The surface of PqqA binding protein covered by this antibody Fv has two adjoining parts: a group of helices, which lies under the heavy chain, and a set of strands with a short helical turn, which meets the light chain and CDR-H3. All structures and binding effects described here are computed estimates and would need to be confirmed by experiment.

Target sequence: MTQNFNLEQKIALRVGHRIQWEEAQQAHVLLFPEGMIKLNESAAEILKRCDGSKTGAQIIEELSADYPDVDLTQDVLLFLADAQEKSWIDVVRAT

Starting design: VH: QVQLQQSGAELVRPGTSVKMSCKAAGYTNRFFSFGWIKQRPGHGLEWIGDIDLLLGKPNYNEKFKVKATLTADTSSVTAYMQLSSLTSEDSAIYYCTREFAFGPDYWGQGTLVTVSA VL: DIVMTQSPSSLAMSVGQKVTLSCKSSQSVPEIIGGFFGIAWYQQKPGQSPKMLVYFARFRDSGVPDRFIGSGSGTDFTLTISSVQAEDLADYFCQQEYAGLLTFGAGTKLELK

Modelled complex:
Amino acid sequence: MTQNFNLEQKIALRVGHRIQWEEAQQAHVLLFPEGMIKLNESAAEILKRCDGSKTGAQIIEELSADYPDVDLTQDVLLFLADAQEKSWIDVVRAT
Amino acid sequence: QVQLQQSGAELVRPGTSVKMSCKAAGYTNRFFSFGWIKQRPGHGLEWIGDIDLLLGKPNYNEKFKVKATLTADTSSVTAYMQLSSLTSEDSAIYYCTREFAFGPDYWGQGTLVTVSA
Amino acid sequence: DIVMTQSPSSLAMSVGQKVTLSCKSSQSVPEIIGGFFGIAWYQQKPGQSPKMLVYFARFRDSGVPDRFIGSGSGTDFTLTISSVQAEDLADYFCQQEYAGLLTFGAGTKLELK
């Protein structure tokens, strides 16, 4: 059973993580104290939206508008679950 | 585990074109790129380019920009490379790779192309 | 244009010996934020596809034995095999990534003596 990602919670990069354009690589990178990963453009589009202002459902809606011929729901959910497991992102708790 | 299955060997004549495929399985999502790498027998490796699967947007090594055309089909999770105006210099093994995070982390079995006059 | 020069081109070794493979870039390899270098090492056994051993110059890929040790900075990078095993007999390639371009060295062939 894959992780059950709550679509109604807002999502942010975990503290100490930053998405940034790297001129030397001509690509977005995800930076954190212990490392770095290079992002392809489509993965960068997910993580750029993890700014604390959007829920998983909103991220899926925005990306689906950009890619209308493909159902991205499961891909985005699996990406976010994997990113959370790797401590790249957190959900912002409801008050 | 990601697994990349490439199309079979090609025997072709100079001046023609060839198109090969690379199908991914075992992925968790489609937010990755396919890379393509040339290896001539007894030679090193040359990176041709890559393509973002979701966007269908290629990035080429300038050396191969005229020779190679990269495309992808998102729903079948398959990348394609077409080589045009074939010469004996194009006889090689061509690998596809999955590129994410750290570079080419999964490699296909290779497609042998033989250009014979 | 970046050129990656590997030395030696071939090397004959006995099982158990320590081996150091050299990879030199024609230009200083930029230090990426956080002290990382865009250098990778690959192993290719006869009749097989290349396999990643090391990324960012010094990190072993998953499942790679700890006898494979990547190191280096600037223009000079090395892959050390601390105690060569029979299954390590292969071609070894280094690779730099810069500005989205991947550039490979010509390789080092490691043979049984």

Binder residues carry the prefix H: or L: for the heavy or light chain, and target residues carry none. Numbering is sequential along each chain rather than by an antibody scheme. Each mutant is made from the best design so far and compared with it.

## Mutant 1: H:Arg30, L:Tyr98 and L:Gly100

The edits are H:Arg30 to Lys, L:Tyr98 to Arg and L:Gly100 to Lys. In CDR-H1, H:Arg30 forms a salt bridge and a backbone hydrogen bond with Asp75. In CDR-L3, L:Tyr98 rests on Ala24, and L:Gly100 pairs its backbone with that of Gln25.

The mutant is predicted to bind better, and all three edits are carried forward. H:Lys30 keeps the salt bridge without the hydrogen bond, L:Arg98 only grazes the target, and L:Lys100 retains the backbone pairing while reaching Gln26. Elsewhere, H:Lys57 settles against Glu41 and H:Phe100 against Ile37, while H:Asn29 leaves Phe79. The added packing may help, but no single edit can be credited.

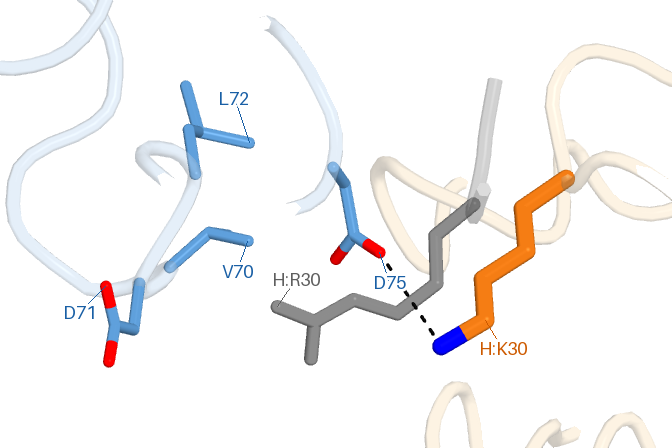
H:Arg30 to Lys, with the old side chain in gray, the new one in orange, and target residues Val70, Asp71, Leu72 and Asp75 in blue. In every panel, a dashed line is a polar contact in that particular model; some don't hold up in repeat predictions, and the text doesn't count them.

## Mutant 2: H:Asp52

H:Asp52 to Thr alters a CDR-H2 residue that hydrogen bonds to Asn40, Ser42 and the backbone of Glu41 and Ser42.

Predicted binding is greatly reduced, and the edit is dropped. Threonine merely brushes Ser42, and the links from H:Lys30 to Asp75 and from H:Phe32 to Asn40 disappear. A carboxylate suits the exposed backbone amides at the start of a helix, a role that threonine probably cannot fill.

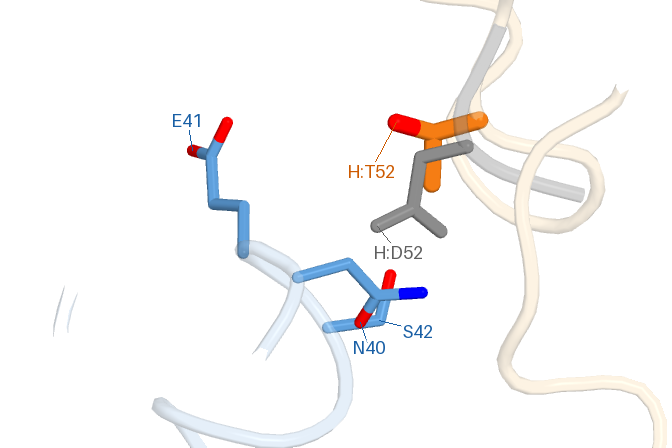
H:Asp52 to Thr beside target residues Asn40, Glu41 and Ser42.

## Mutant 3: H:Ser33

The edit is H:Ser33 to Asn, in CDR-H1. In the best design so far, the serine makes only marginal contact with Asn40.

This mutant ranks better and becomes the best design so far. H:Asn33 hydrogen bonds to Asn40, probably because its longer amide side chain spans the gap more easily. That gain appears to outweigh small losses, including the bond from H:Asp52 to the Glu41 backbone.

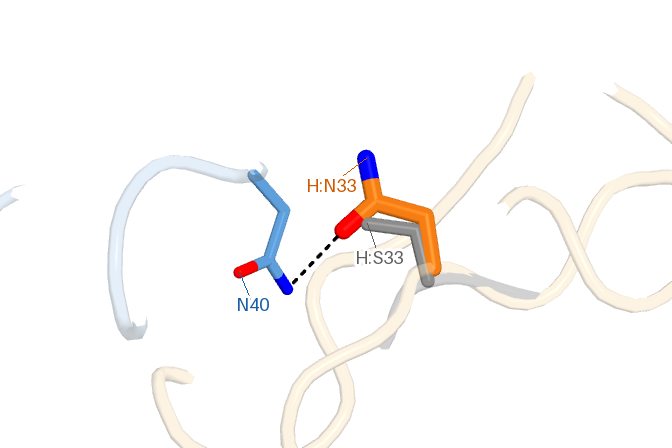
H:Ser33 to Asn beside target residue Asn40.

## Mutant 4: H:Phe31, H:Phe32 and H:Asp52

This mutant combines H:Phe31 to Ile, H:Phe32 to Ile and H:Asp52 to Ser. H:Phe31 sits between helices, against Ser42, Ala43, Ile46, Asp75 and Phe79. The H:Phe32 backbone bonds to Asn40, and H:Asp52 bonds to Asn40 and Ser42.

The combination ranks far worse and is discarded. H:Ile31 keeps most of the ring's partners and gains a backbone bond to Asn40, but H:Ile32, H:Asn33 and H:Ser52 all lack the earlier bonds to that residue. The Asp75 salt bridge also goes. Disruption around Asn40 is a plausible cause, although the edits cannot be separated.

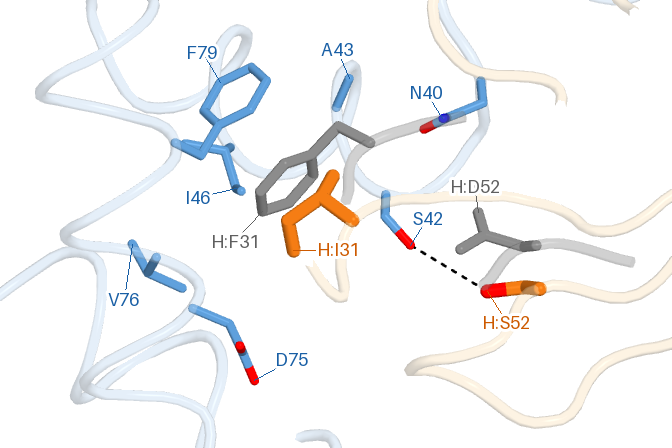
H:Phe31 to Ile and H:Asp52 to Ser, with target residues including Asn40, Ser42, Ile46 and Phe79.

## Mutant 5: L:Phe36

In CDR-L1, L:Phe36 to Leu replaces a ring that lies against the target's Met36.

Predicted binding is essentially unchanged, so phenylalanine stays. Leucine scarcely reaches Met36, which suggests that this contact contributes little.

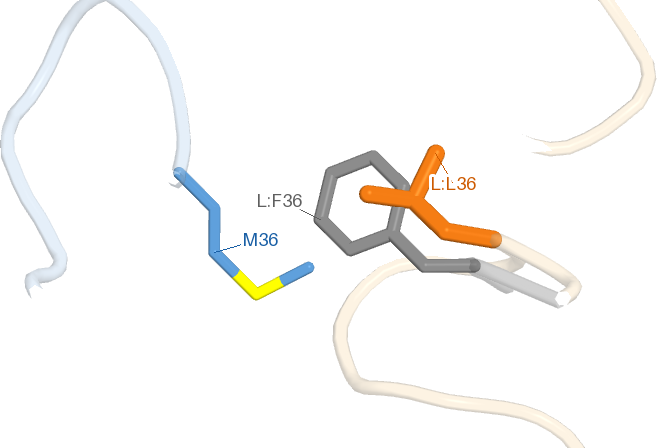
L:Phe36 to Leu beside target residue Met36.

## Mutant 6: H:Phe31, L:Glu97 and L:Ala99

The edits are H:Phe31 to Asp, L:Glu97 to Trp and L:Ala99 to Pro. H:Phe31 occupies the largely nonpolar site by Ile46 and Phe79. L:Glu97 has a salt bridge to Lys38 and a backbone bond to Gln25, while L:Ala99 pairs with the Ala24 backbone.

The mutant is predicted to bind far worse and is not kept. H:Asp31 retains only Phe79 of the former partners, and it pairs with Lys86 while lying near the like-charged Asp82. L:Trp97 touches Lys38 without offering it a countercharge, and L:Pro99, which has no amide hydrogen, loses the Ala24 bond. The backbone bond between H:Ala101 and Lys38 is also lost. Any of these changes could contribute.

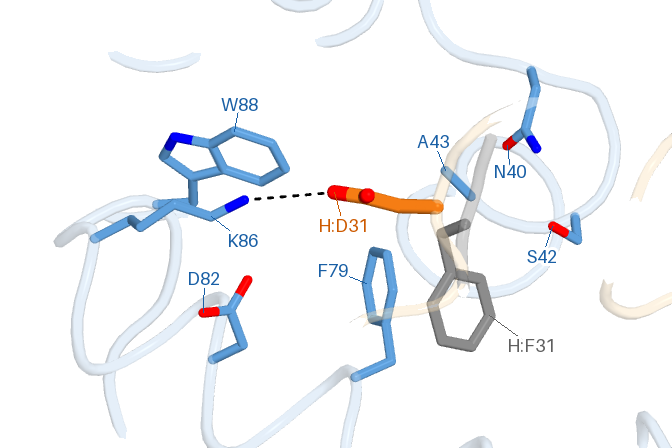
H:Phe31 to Asp, with target residues including Ala43, Phe79, Asp82 and Lys86.

## Mutant 7: L:Ile33

L:Ile33 to Tyr enlarges a CDR-L1 side chain that touches Leu31 on a target strand.

The mutant ranks about the same and is not adopted. Tyrosine also rests on Leu31, so the site seems to accept extra bulk without rewarding it.

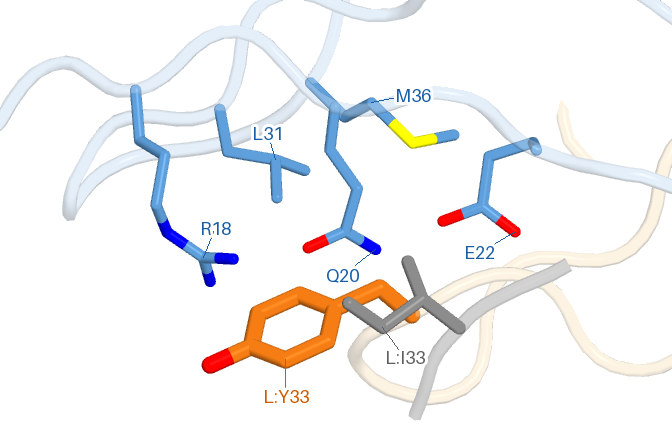
L:Ile33 to Tyr among target residues Arg18, Gln20, Glu22, Leu31 and Met36.

## Mutant 8: H:Tyr27

H:Tyr27 to Asp puts a charge at a CDR-H1 position with no persistent target contact.

There is little change in predicted binding, and tyrosine is retained. Aspartate does not engage the target either, consistent with a position outside the interface.

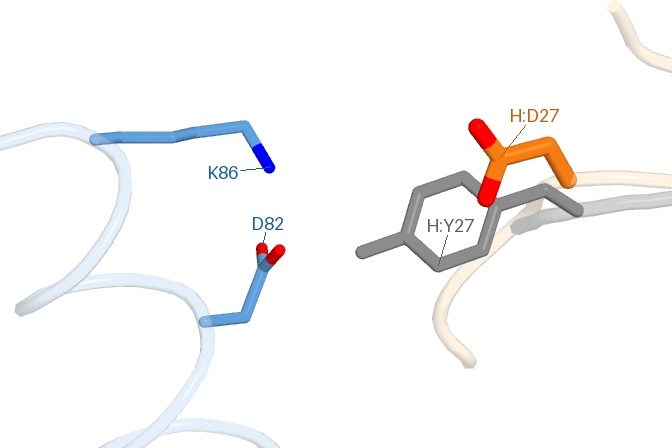
H:Tyr27 to Asp, shown with target residues Asp82 and Lys86.

## Mutant 9: L:Phe36

L:Phe36 to Asn exchanges the ring on the target's Met36 for a small polar amide.

Predicted binding stays level, and the edit is left behind. Asparagine still contacts Met36, so an aromatic group appears unnecessary here.

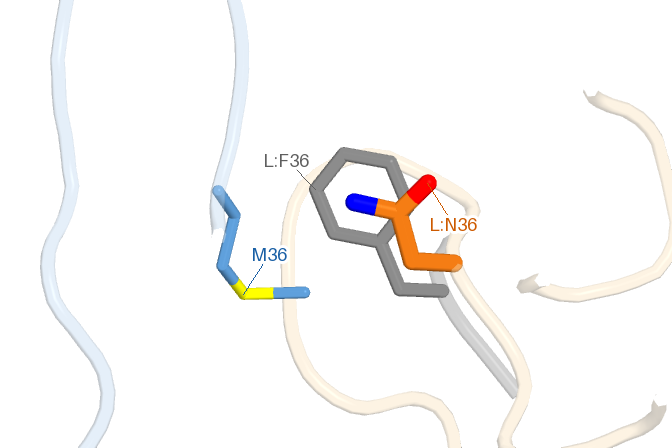
L:Phe36 to Asn beside target residue Met36.

## Mutant 10: H:Phe102

In CDR-H3, H:Phe102 to Ser removes a ring that leans on Ile37.

The mutant is predicted to bind about equally well and is not carried forward. Serine makes no lasting contact with the target. The ring may be dispensable because neighbouring H:Ala101 also covers Ile37.

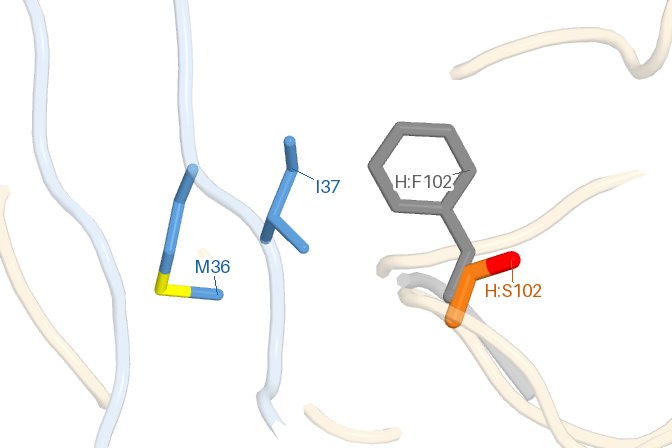
H:Phe102 to Ser with target residues Met36 and Ile37.

## Mutant 11: H:Asp52

H:Asp52 to Leu swaps the carboxylate bonded to Asn40 and Ser42 for a nonpolar group of similar shape.

It ranks worse, and aspartate stays. Leucine fits against Asn40, Glu41 and Ser42 but cannot hydrogen bond through its side chain, and the H:Lys30 salt bridge and H:Phe32 backbone bond are lost again. Its packing may explain why the penalty is milder than with threonine.

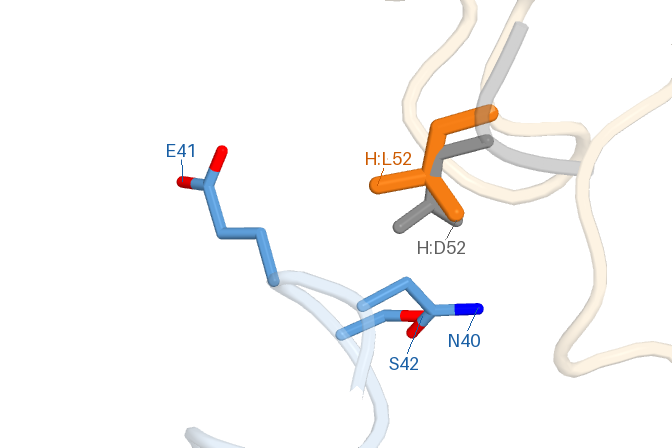
H:Asp52 to Leu beside target residues Asn40, Glu41 and Ser42.

## Mutant 12: L:Phe36

L:Phe36 to Arg introduces a positive charge where the ring meets the target's Met36.

The ranking hardly moves, and the best design so far stands. Arginine preserves the contact, presumably through its aliphatic stem. With leucine and asparagine also neutral, this position looks permissive.

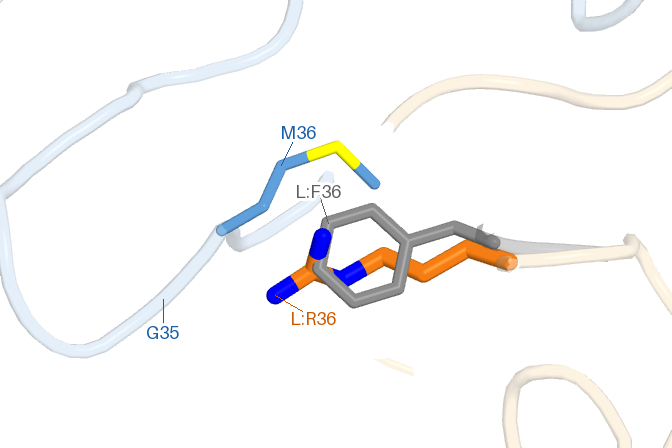
L:Phe36 to Arg with target residues Gly35 and Met36.

## Mutant 13: H:Asp52, L:Ile32 and L:Glu97

Here H:Asp52 to Gln accompanies L:Ile32 to His and L:Glu97 to Met. H:Asp52 bonds to Asn40 and Ser42, L:Ile32 touches Glu22, Gln25 and Met36, and L:Glu97 engages Lys38 and Gln25.

Predicted binding is sharply reduced, and the edits are rejected. The binder cannot be placed reliably on the target, so contacts offer no explanation. Removing both carboxylates is a possible cause.

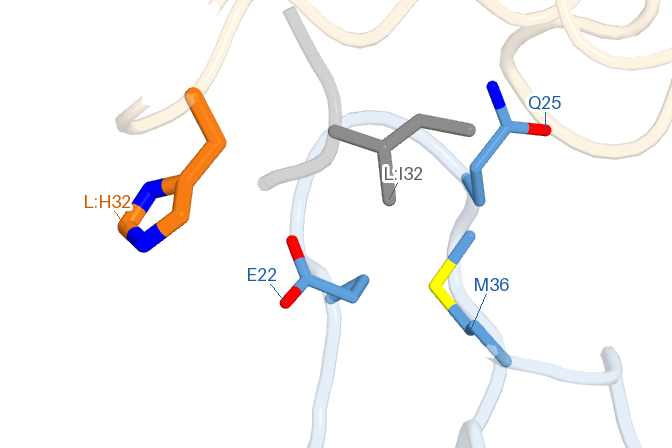
L:Ile32 to His, with the mutant laid onto the earlier design's pose, beside target residues Glu22, Gln25 and Met36.

## Mutant 14: L:Ile33

L:Ile33 to Val shortens the side chain resting on Leu31.

This leaves predicted binding much as it was, and isoleucine remains. Valine touches both Leu31 and Glu22. Together with the tyrosine result, this suggests that size matters little here.

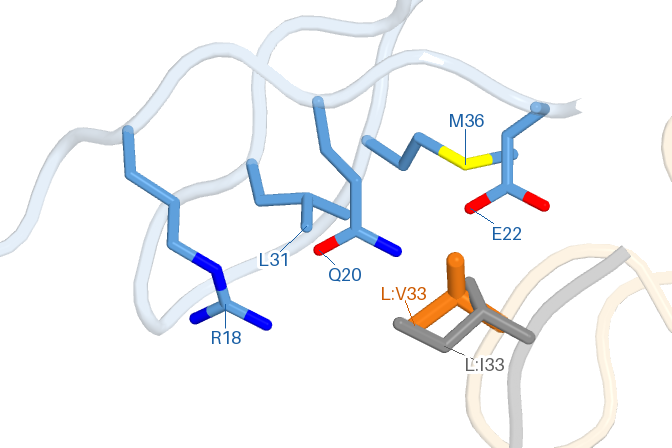
L:Ile33 to Val among target residues Arg18, Gln20, Glu22, Leu31 and Met36.

## Mutant 15: H:Leu54

H:Leu54 to Ile moves the branch point of a CDR-H2 side chain lying against Ser42, Leu72 and Asp75.

Predicted binding is improved, and the edit is carried forward. Isoleucine keeps Ser42 and Asp75 but gives up Leu72. Meanwhile H:Thr28 gains a hydrogen bond to Asp82, H:Asn29 returns to Phe79, and H:Phe31 reaches Val76. The benefit may therefore be indirect, with the new shape letting CDR-H1 sit closer to the helix.

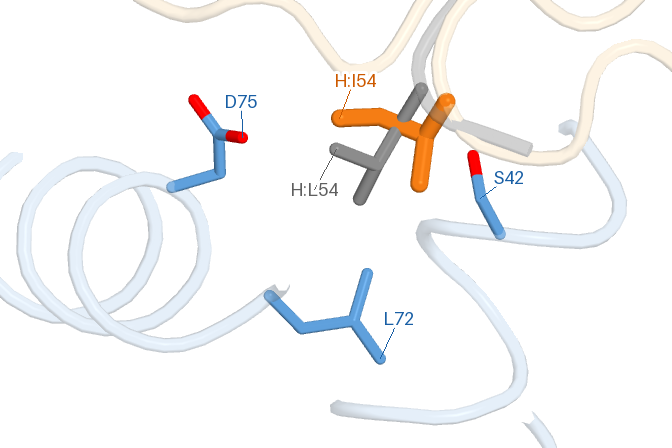
H:Leu54 to Ile with target residues Ser42, Leu72 and Asp75.

## Mutant 16: H:Asn29, H:Lys30 and H:Leu55

The edits are H:Asn29 to Tyr, H:Lys30 to Asn and H:Leu55 to His. H:Asn29 touches Leu78 and Phe79 and bonds to Asp82, H:Lys30 pairs with Asp75, and H:Leu55 covers Glu41, Ser42 and Tyr67.

The mutant ranks far worse and is set aside. H:Tyr29 still bonds to Asp82, and H:His55 adds hydrogen bonds to Ser42 and Tyr67. However, the Asp75 salt bridge and the H:Thr28 bond vanish, and H:Asp52 lies close to the like-charged Glu41. Poorer electrostatics may outweigh the new bonds, though no edit is isolated.

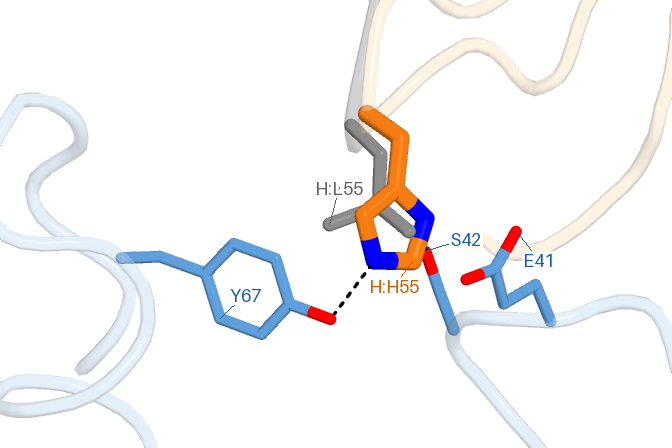
H:Leu55 to His with target residues Glu41, Ser42 and Tyr67.

## Mutant 17: H:Asn29, H:Asp52 and L:Phe56

This mutant carries H:Asn29 to Tyr, H:Asp52 to Tyr and L:Phe56 to Tyr. H:Asn29 meets Leu78, Phe79 and Asp82, H:Asp52 bonds to Asn40 and Ser42, and L:Phe56 in CDR-L2 rests on Met36.

It is predicted to bind much worse and is not retained. No dependable arrangement of the complex emerges. A bulky ring replacing H:Asp52 is a reasonable suspect, given the single edits there, but the other changes may contribute.

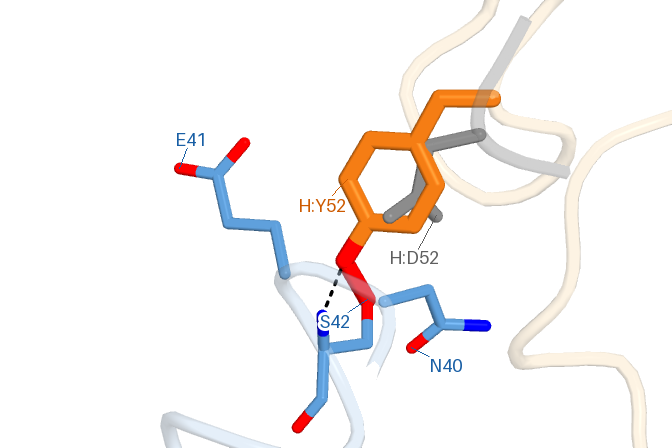
H:Asp52 to Tyr with target residues Asn40, Glu41 and Ser42.

## The resulting design

The best design overall is mutant 15, which is predicted to bind far better than the start. It carries H:Arg30 to Lys, H:Ser33 to Asn, H:Leu54 to Ile, L:Tyr98 to Arg and L:Gly100 to Lys.

Final design: VH: QVQLQQSGAELVRPGTSVKMSCKAAGYTNKFFNFGWIKQRPGHGLEWIGDIDLILGKPNYNEKFKVKATLTADTSSVTAYMQLSSLTSEDSAIYYCTREFAFGPDYWGQGTLVTVSA VL: DIVMTQSPSSLAMSVGQKVTLSCKSSQSVPEIIGGFFGIAWYQQKPGQSPKMLVYFARFRDSGVPDRFIGSGSGTDFTLTISSVQAEDLADYFCQQERAKLLTFGAGTKLELK

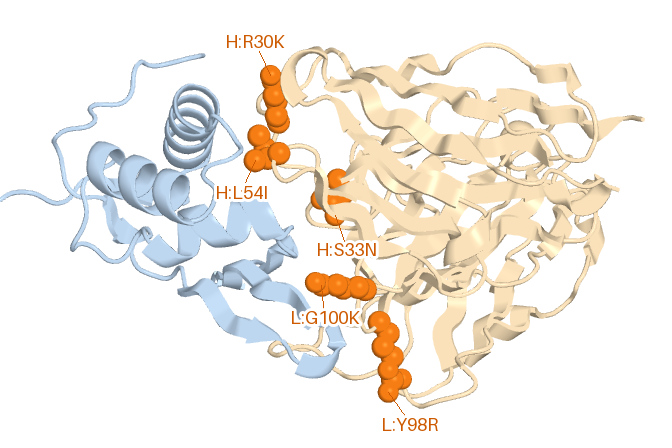
The whole final complex, with the target in pale blue, the binder in pale orange, and side chains that differ from the start as orange spheres.

The predictions favor a precise polar fit around Asn40 and Ser42, supplied by the carboxylate of H:Asp52, the amide of H:Asn33 and the backbone of H:Phe32. Beside it, they prefer isoleucine to leucine at H:54. They also appear to favor a large hydrophobic residue at H:31, a positive charge at H:30 facing Asp75, and a negative charge at L:97 facing Lys38, although that evidence comes only from combined edits. Backbone bonds from H:Ala101, L:Ala99 and L:Lys100 further support the modelled interface.

Positions H:27, H:102, L:33 and L:36 tolerate the substitutions tried without predicted gain. The changes to avoid are those that remove the charge pairs, put a charge into the nonpolar site at H:31 or, most clearly, replace H:Asp52, since every mutant lacking that aspartate is predicted to bind worse.